# Mutations at the interface between a nanobody and a DUF493 protein

The target is a bacterial DUF493 domain-containing protein, of which this sequence may cover a single domain: MGKNNNIGRAQINYPCQWHYKVIGSDREKMHQALIEIAGDHSGDISFSNSSPTGKYHCLNLKVTVQSEEARNSIYMTLKKHPQVKIVL

The modelled site spans two helical stretches, a strand and nearby loops. The binder is a 123-residue nanobody with this starting sequence: EVKLVESGGGLVQPGGSLRLSCAASGGTGAVLSTGWYRQTPGKQRDLVADINIAGLIKYGDSVKGRFTISRDNTKNTVYLQMNSLKPEDTAVYYCARLRVLMTPYTSRDVEYWGQGTQVTVSS

Computed backbone of the complex, before any changes:
């Protein structure tokens, strides 16, 4: 499942469930970062995969966001977090 | 420097309404939540209402259905609409904001608090 299954620009109705994929090298610290940012009750966190060498790990974060501003704020906070290398 | 300024407190009769405002300025790092807490002398600050980065709202049990938190991000302001006020709601109300401060290697949560505004519900 992609973020919004958009081929082009489409209107996003809020609230909606948004999916972030985060990639980093320390799985446990990354998991704690997701809890810190999304809170215990506002997100669902799951493991996706690790790189072939085991150096990188991918976690999924599903969050019901109330607005585009909330969605973007979470994205930017994840992107800046020292334990998160990539946000998709 | 983060500055939180509460306003809207005062004296009101039981059954009345007040609207509190918390205007924020300054600060770095992401805002994880903003909310209202209240305190009576000799007690801990209790959660009244909180709105987090995702827009999820939480209320204290004693205020559910009577109080409404809202946020205007264009004014960097959080509001608390307090209806059906009771004498038990008498307290100092504080605005609080949780931020995460980040370096390239670490992060930590920091709480910021306003000076408080008195709400008194009395005849």
């Amino acid at each position: 499942m992609g973020k919004n299954n958009n081929i082009g620009r489409a209107q996003i109705n809020y609230p909606c469930q948004w999916h972030y994929k985060v990639i980093g090298s320390d799985r446990e610290k990354m998991h704690q970062a997701l809890i810190e940012i999304a809170g215990d009750h506002s997100g669902d966190i799951s493991f996706s995969n690790s790189s072939p060498t085991g150096k990188y790990h991918c976690l999924n974060l599903k969050v019901t966001v109330q607005s585009e501003e909330a969605r973007n704020s979470i994205y930017m906070t994840l992107k800046k977090h020292p334990q998160v290398k990539i946000v998709l | 420097e983060v500055k939180l300024v509460e306003s809207g407190g005062g004296l009101v009769q039981p059954g009345g309404s007040l609207r509190l405002s918390c205007a924020a300025s300054g600060g770095t790092g992401a805002v994880l939540s903003t909310g209202w807490y209240r305190q009576t002398p000799g007690k801990q600050r209790d959660l009244v209402a909180d709105i987090n980065i995702a827009g999820l709202i939480k209320y204290g049990d004693s205020v559910k259905g009577r109080f409404t938190i809202s946020r205007d991000n264009t004014k960097n302001t959080v509001y608390l609409q307090m209806n059906s006020l009771k004498p038990e709601d008498t307290a100092v109300y504080y605005c609080a904001r949780l931020r995460v401060l980040m370096t390239p290697y670490t992060s930590r949560d920091v709480e910021y608090w306003g000076q408080g505004t008195q709400v008194t519900v009395s005849s």

All structures and outcomes here are computed predictions, and none has been confirmed by experiment. Residues are numbered sequentially along each chain, not by an antibody scheme. Each candidate is made from and compared with the template, the best design so far.

## D109→L

Binder D109, in CDR3, rests against target E36, placing like charges together. With D109→L, predicted binding drops sharply. The candidate has no reliable pose, so contacts cannot explain the loss, and the template is unchanged.

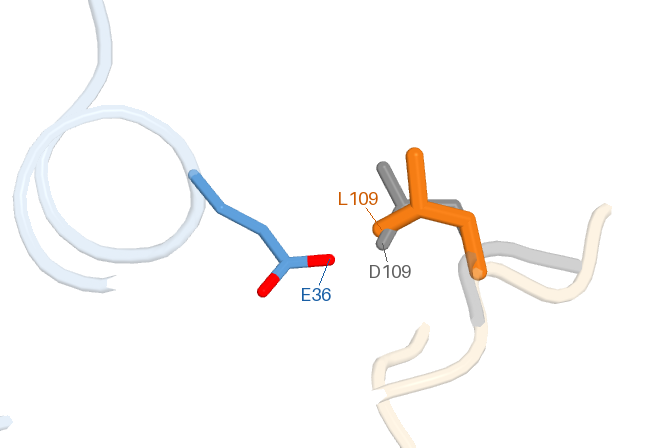
D109→L near target E36, overlaid on the template's pose, with the old side chain gray, the new one orange and target residues blue. The close-ups each come from a single predicted structure, whose polar contacts are dashed; the text counts only contacts that most of the models share.

## S107→E

Binder S107, also in CDR3, hydrogen-bonds to target H81. Compared with the template, the binder carrying S107→E shows a large loss of predicted affinity. Its placement is uncertain, though an added negative charge may be unwelcome near target E36. Serine stays.

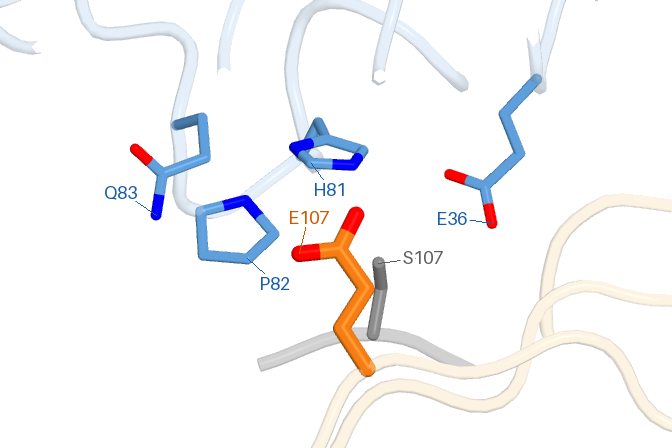
S107→E overlaid on the template's pose, with target E36, H81, P82 and Q83.

## V100→L

In CDR3, binder V100 only grazes target E36 and T77. Once V100→L is introduced, the binder is predicted to bind much more tightly, and this candidate becomes the template. L100 packs against target E36 and I37, while binder M102 gains contact with target T77. Leucine's extra carbon probably lets it reach a helix surface that valine leaves uncovered.

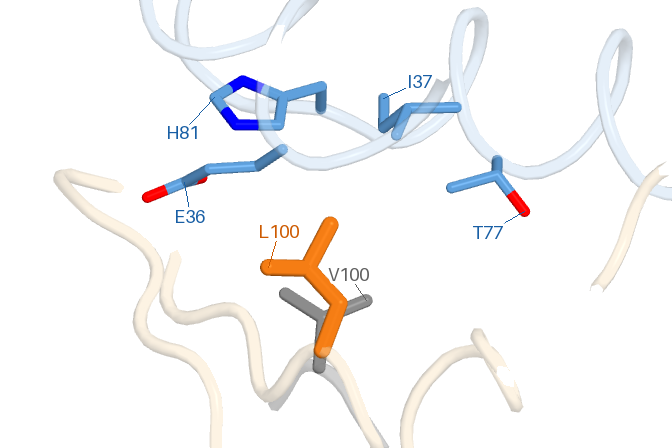
V100→L with target E36, I37, T77 and H81.

## I53→L + G55→A

In CDR2, binder I53 sits against target S73 and I74, and binder G55 brushes target Q66 and A70. With both mutations in place, predicted binding falls steeply, and neither is kept. L53 trades target S73 for T77, and A55 meets target Q66. Binder N73 loses its packing against target E69, as does binder M102 against target T77. The loop may seat differently, but the two effects cannot be separated.

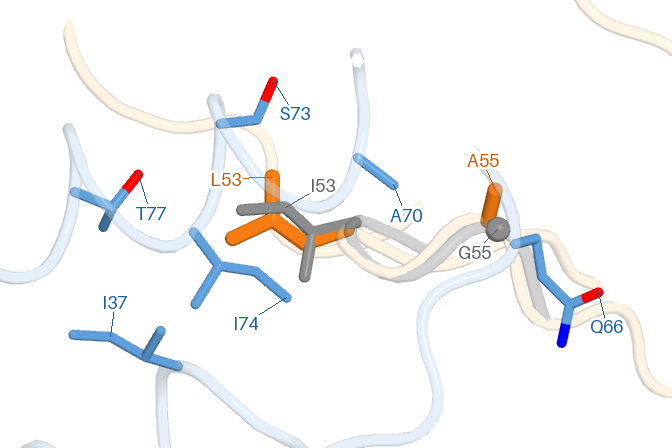
I53→L + G55→A with target Q66, A70, S73, I74 and T77.

## L32→I

Binder L32, in CDR1, lightly contacts target E36 and I37. After L32→I, the binder is expected to bind far more loosely, so leucine stays. I32 packs against target I37, but binder L100 no longer does. Binder M102 also leaves target T77, and binder S107 loses a hydrogen bond to target E36. Branching closer to the backbone may disturb the neighbouring CDR3.

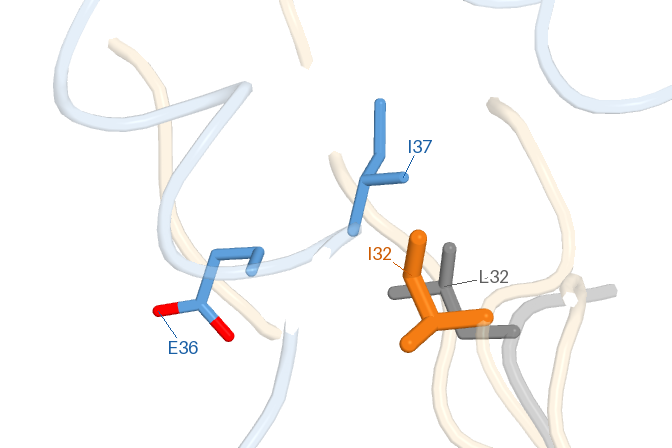
L32→I with target E36 and I37.

## L32→F

This mutation puts an aromatic ring where binder L32 skims target E36 and I37. So edited, the binder is predicted to bind much less strongly, and the template stands. No dependable pose emerges. Together with the isoleucine result, this suggests that side-chain shape matters here as well as hydrophobicity.

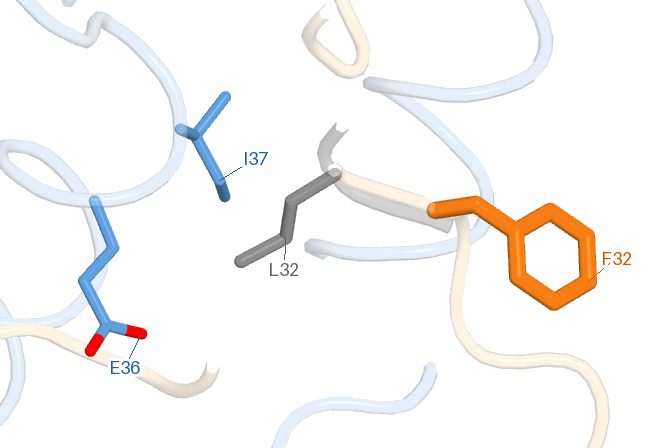
L32→F with target E36 and I37.

## A54→E + K58→T

In CDR2, binder A54 shares a backbone-to-backbone hydrogen bond with target Q66, and binder K58 packs against target D40 in a salt bridge. With A54→E + K58→T, modelled binding drops heavily, and the pair is discarded. The pose is unresolved. Threonine cannot keep the salt bridge, and glutamate adds negative charge at an acidic site, so either could contribute.

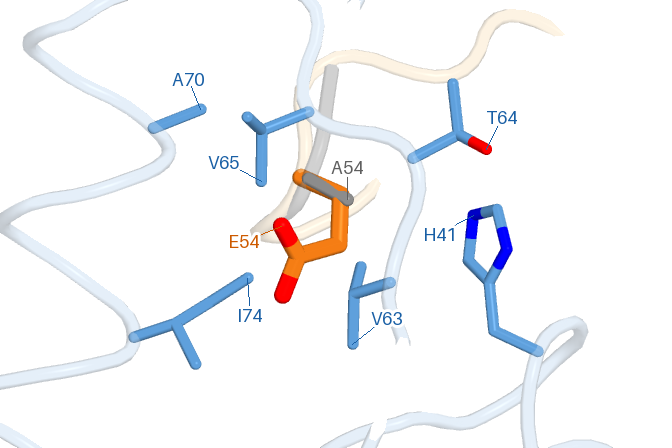
A54→E overlaid on the template's pose, with target H41, V63, T64, V65, A70 and I74.

## I53→F + T106→V

Binder I53 lies against target S73 and I74, while binder T106, in CDR3, just reaches target P82. Relative to the template, the double mutant shows a large loss of computed affinity and is set aside. It cannot be placed with confidence. Phenylalanine may be too bulky against the helix, although loss of the threonine hydroxyl could also matter.

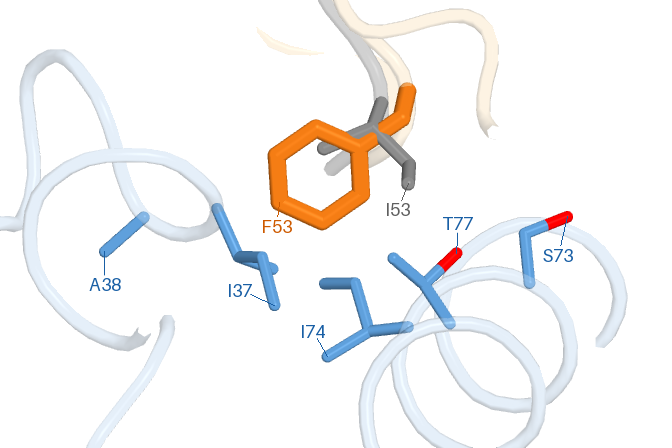
I53→F overlaid on the template's pose, with target I37, A38, S73, I74 and T77.

## S107→E on the L100 template

In this template, binder S107 hydrogen-bonds to target E36 and H81 and packs against the latter. Once it becomes glutamate, the binder is predicted to bind far more loosely, and serine is retained. E107 keeps the H81 contacts but lies close to target E36, and binder M102 loses target T77. Repulsion between the carboxylates plausibly accounts for both glutamate results.

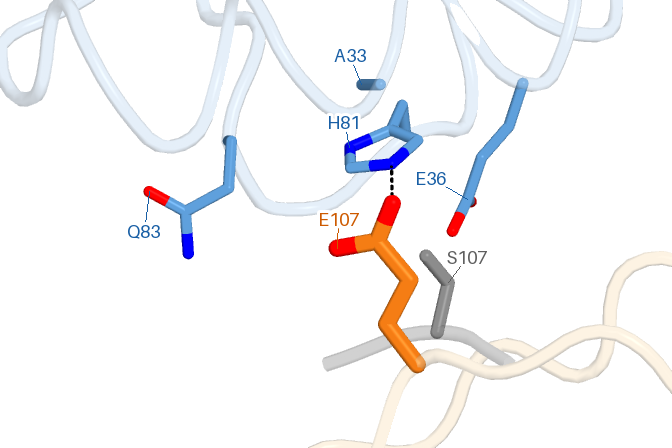
S107→E with target A33, E36, H81 and Q83.

## S107→Q

Glutamine puts a longer, neutral side chain where binder S107 bridges target E36 and H81. With S107→Q in place, predicted binding falls sharply, leaving the template as it is. Q107 hydrogen-bonds to target H81 and the backbone of target Q32, and packs against target Q32 and A33. However, binder K58 loses its salt bridge to target D40, and binder M102 loses target T77 and K80. Length, as well as charge, therefore seems costly here.

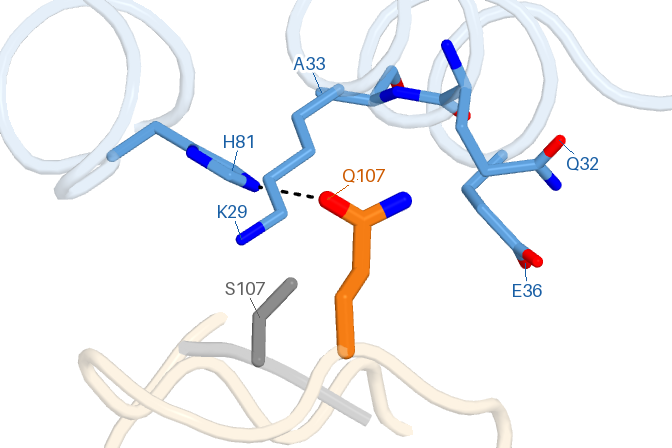
S107→Q with target K29, Q32, A33, E36 and H81.

## Y105→V + D109→S

In CDR3, binder Y105 makes marginal contact with target P82 and Q83, and binder D109 sits near the like-charged target E36. After Y105→V + D109→S, the binder is expected to bind more tightly, and both mutations enter the template. V105 only grazes target K29, as S109 does target E36. Relief of charge repulsion by a small residue is a plausible cause, but neither mutation is tested alone.

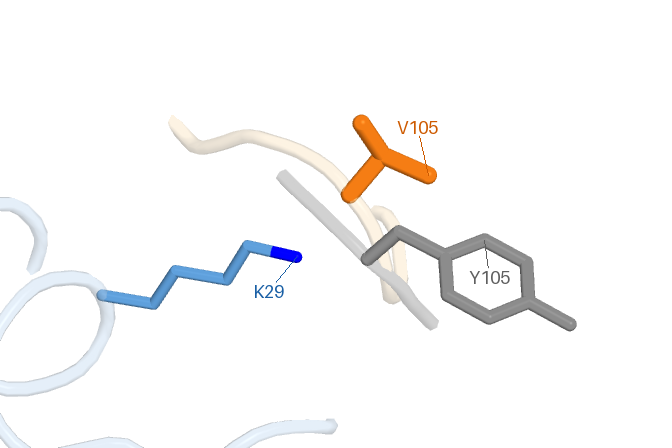
Y105→V near target K29, with the previous binder overlaid on the new pose.

## S109→L

Binder S109 makes only faint contact with target E36. If it is changed to leucine, the binder is predicted to bind much less strongly, so serine stays. L109 packs against target E36, while binder L100 loses that contact. The two leucines may compete for one surface, though leucine at 109 also fares badly with V100 present, which suggests a more general problem with its bulk.

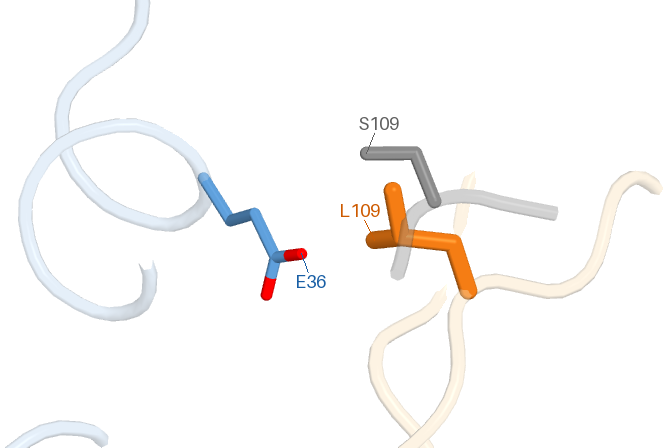
S109→L with target E36.

## I53→L + A54→M

Binder I53 contacts target S73 and I74, beside the backbone hydrogen bond between binder A54 and target Q66. With I53→L + A54→M, modelled binding drops steeply, and neither is carried forward. Those contacts survive, L53 adds target T77 and M54 adds target I74, but binder S107 loses its hydrogen bond to target H81. Altered CDR2 packing may pull CDR3 out of position. Both I53→L candidates rank poorly, but each carries a second mutation.

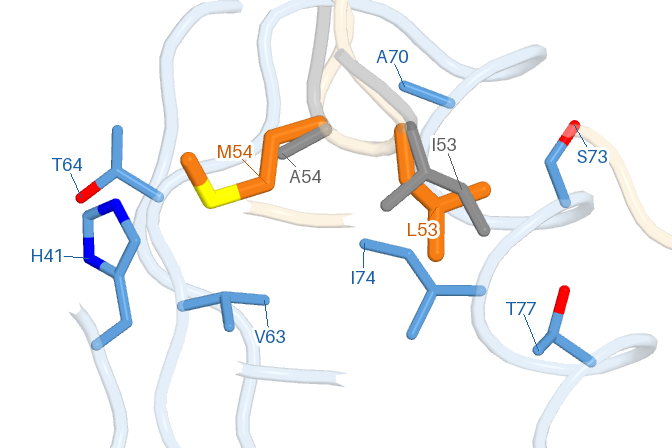
I53→L + A54→M with target H41, V63, T64, A70, S73, I74 and T77.

## V105→Q

Binder V105 lies just within reach of target K29. Compared with the template, the binder carrying V105→Q shows essentially no change in predicted affinity, and valine is kept. Q105 touches K29 just as lightly, while binder P104 gains packing against target P82. Position 105 is probably exposed enough to accept a polar side chain.

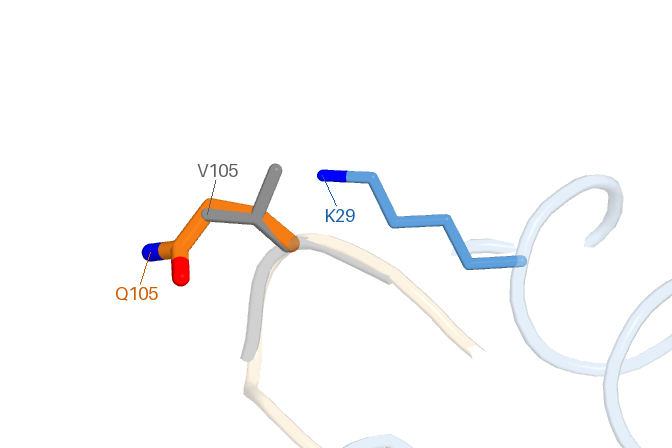
V105→Q with target K29.

## G55→K + V105→Y

Binder G55 skims target Q66 and A70, and binder V105 skims target K29. Once both are mutated, the binder is predicted to bind far more loosely, and the template stands. The pose shifts: K55 scarcely reaches target S73, Y105 finds no consistent partner, and binder framework residue N73 loses its hydrogen bond to target E69. Both candidates that replace G55 rank poorly, hinting that glycine's size or flexibility matters, but neither isolates it.

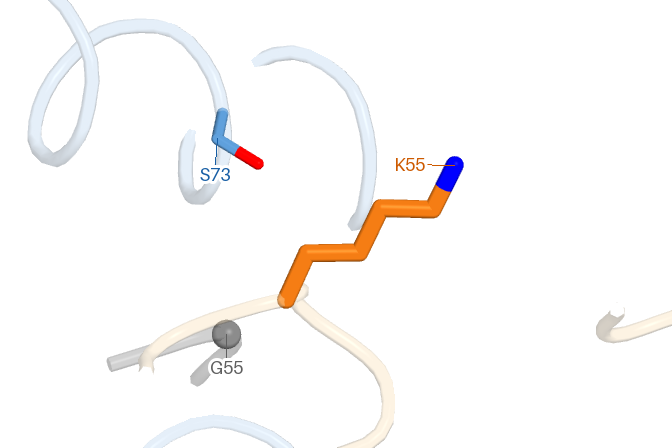
G55→K near target S73, with the template overlaid on the new pose.

## V105→D

Aspartate introduces a negative charge where binder V105 brushes target K29. With V105→D in place, predicted binding stays about level, and valine remains. D105 forms a salt bridge with K29. At an exposed edge, the cost of taking both charges partly out of water may cancel their attraction.

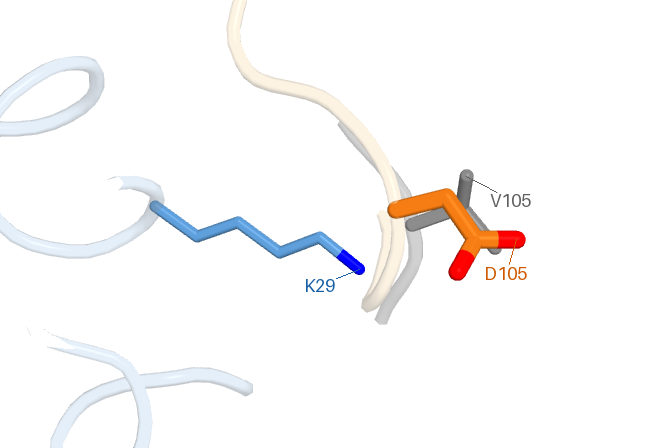
V105→D with target K29.

## L56→I + P104→N

Binder L56, in CDR2, lightly touches target H41 and Q66, and binder P104, in CDR3, makes a backbone hydrogen bond to target Q83. After L56→I + P104→N, the binder is expected to bind more loosely, and the pair is not kept. I56 packs against target S42 and Q66, and N104 makes backbone hydrogen bonds to target K29 and Q83. These added contacts do not explain the decline, though losing proline's rigidity might contribute.

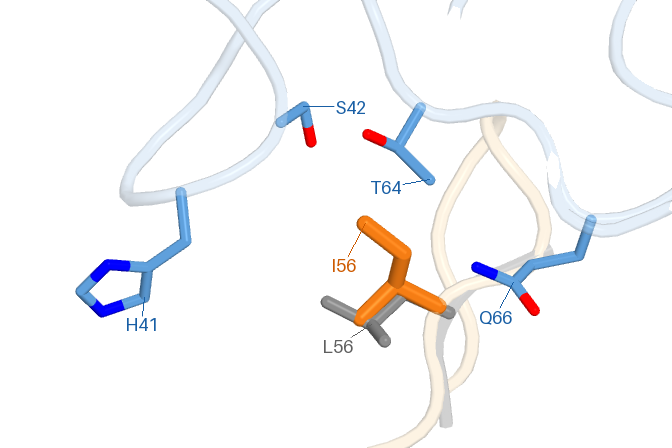
L56→I with target H41, S42, T64 and Q66.

## V100→L + Y105→V + D109→S

The best design of the series carries these three mutations: EVKLVESGGGLVQPGGSLRLSCAASGGTGAVLSTGWYRQTPGKQRDLVADINIAGLIKYGDSVKGRFTISRDNTKNTVYLQMNSLKPEDTAVYYCARLRLLMTPVTSRSVEYWGQGTQVTVSS

Its predicted binding is far better than that of the starting design, and its interface is modelled with moderate confidence.

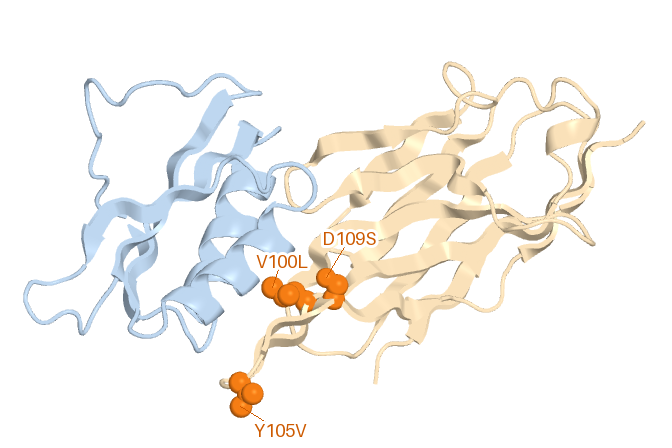
The final complex, with the target pale blue, the binder pale orange and side chains that differ from the start as orange spheres.

## What the predictions favor

The predictions favor aliphatic side chains of well-matched shape against the target's helices. The clearest case is binder L100 on target E36 and I37. It is joined by binder L32 on target I37, binder I53 on target S73 and I74, and binder A30 on target T77, while binder M102 covers the target loop at H81 and P82.

Polar contacts complete the interface. Binder K58 pairs with target D40, binder N73 hydrogen-bonds to target E69, and the small, neutral binder S107 does so to target H81. The backbones of binder A54 and P104 engage target Q66 and Q83, respectively. Binder position 109 does best in a design with serine, whereas 105 accepts valine, glutamine or aspartate about equally.

The predictions disfavor negative charge near target E36 and, on the binder, longer side chains at 107, leucine at 109, and isoleucine or phenylalanine at 32. They also support leaving binder I53, A54 and G55 alone, although that evidence comes only from paired mutations. A new local contact tends to be a poor trade when established contacts are lost elsewhere.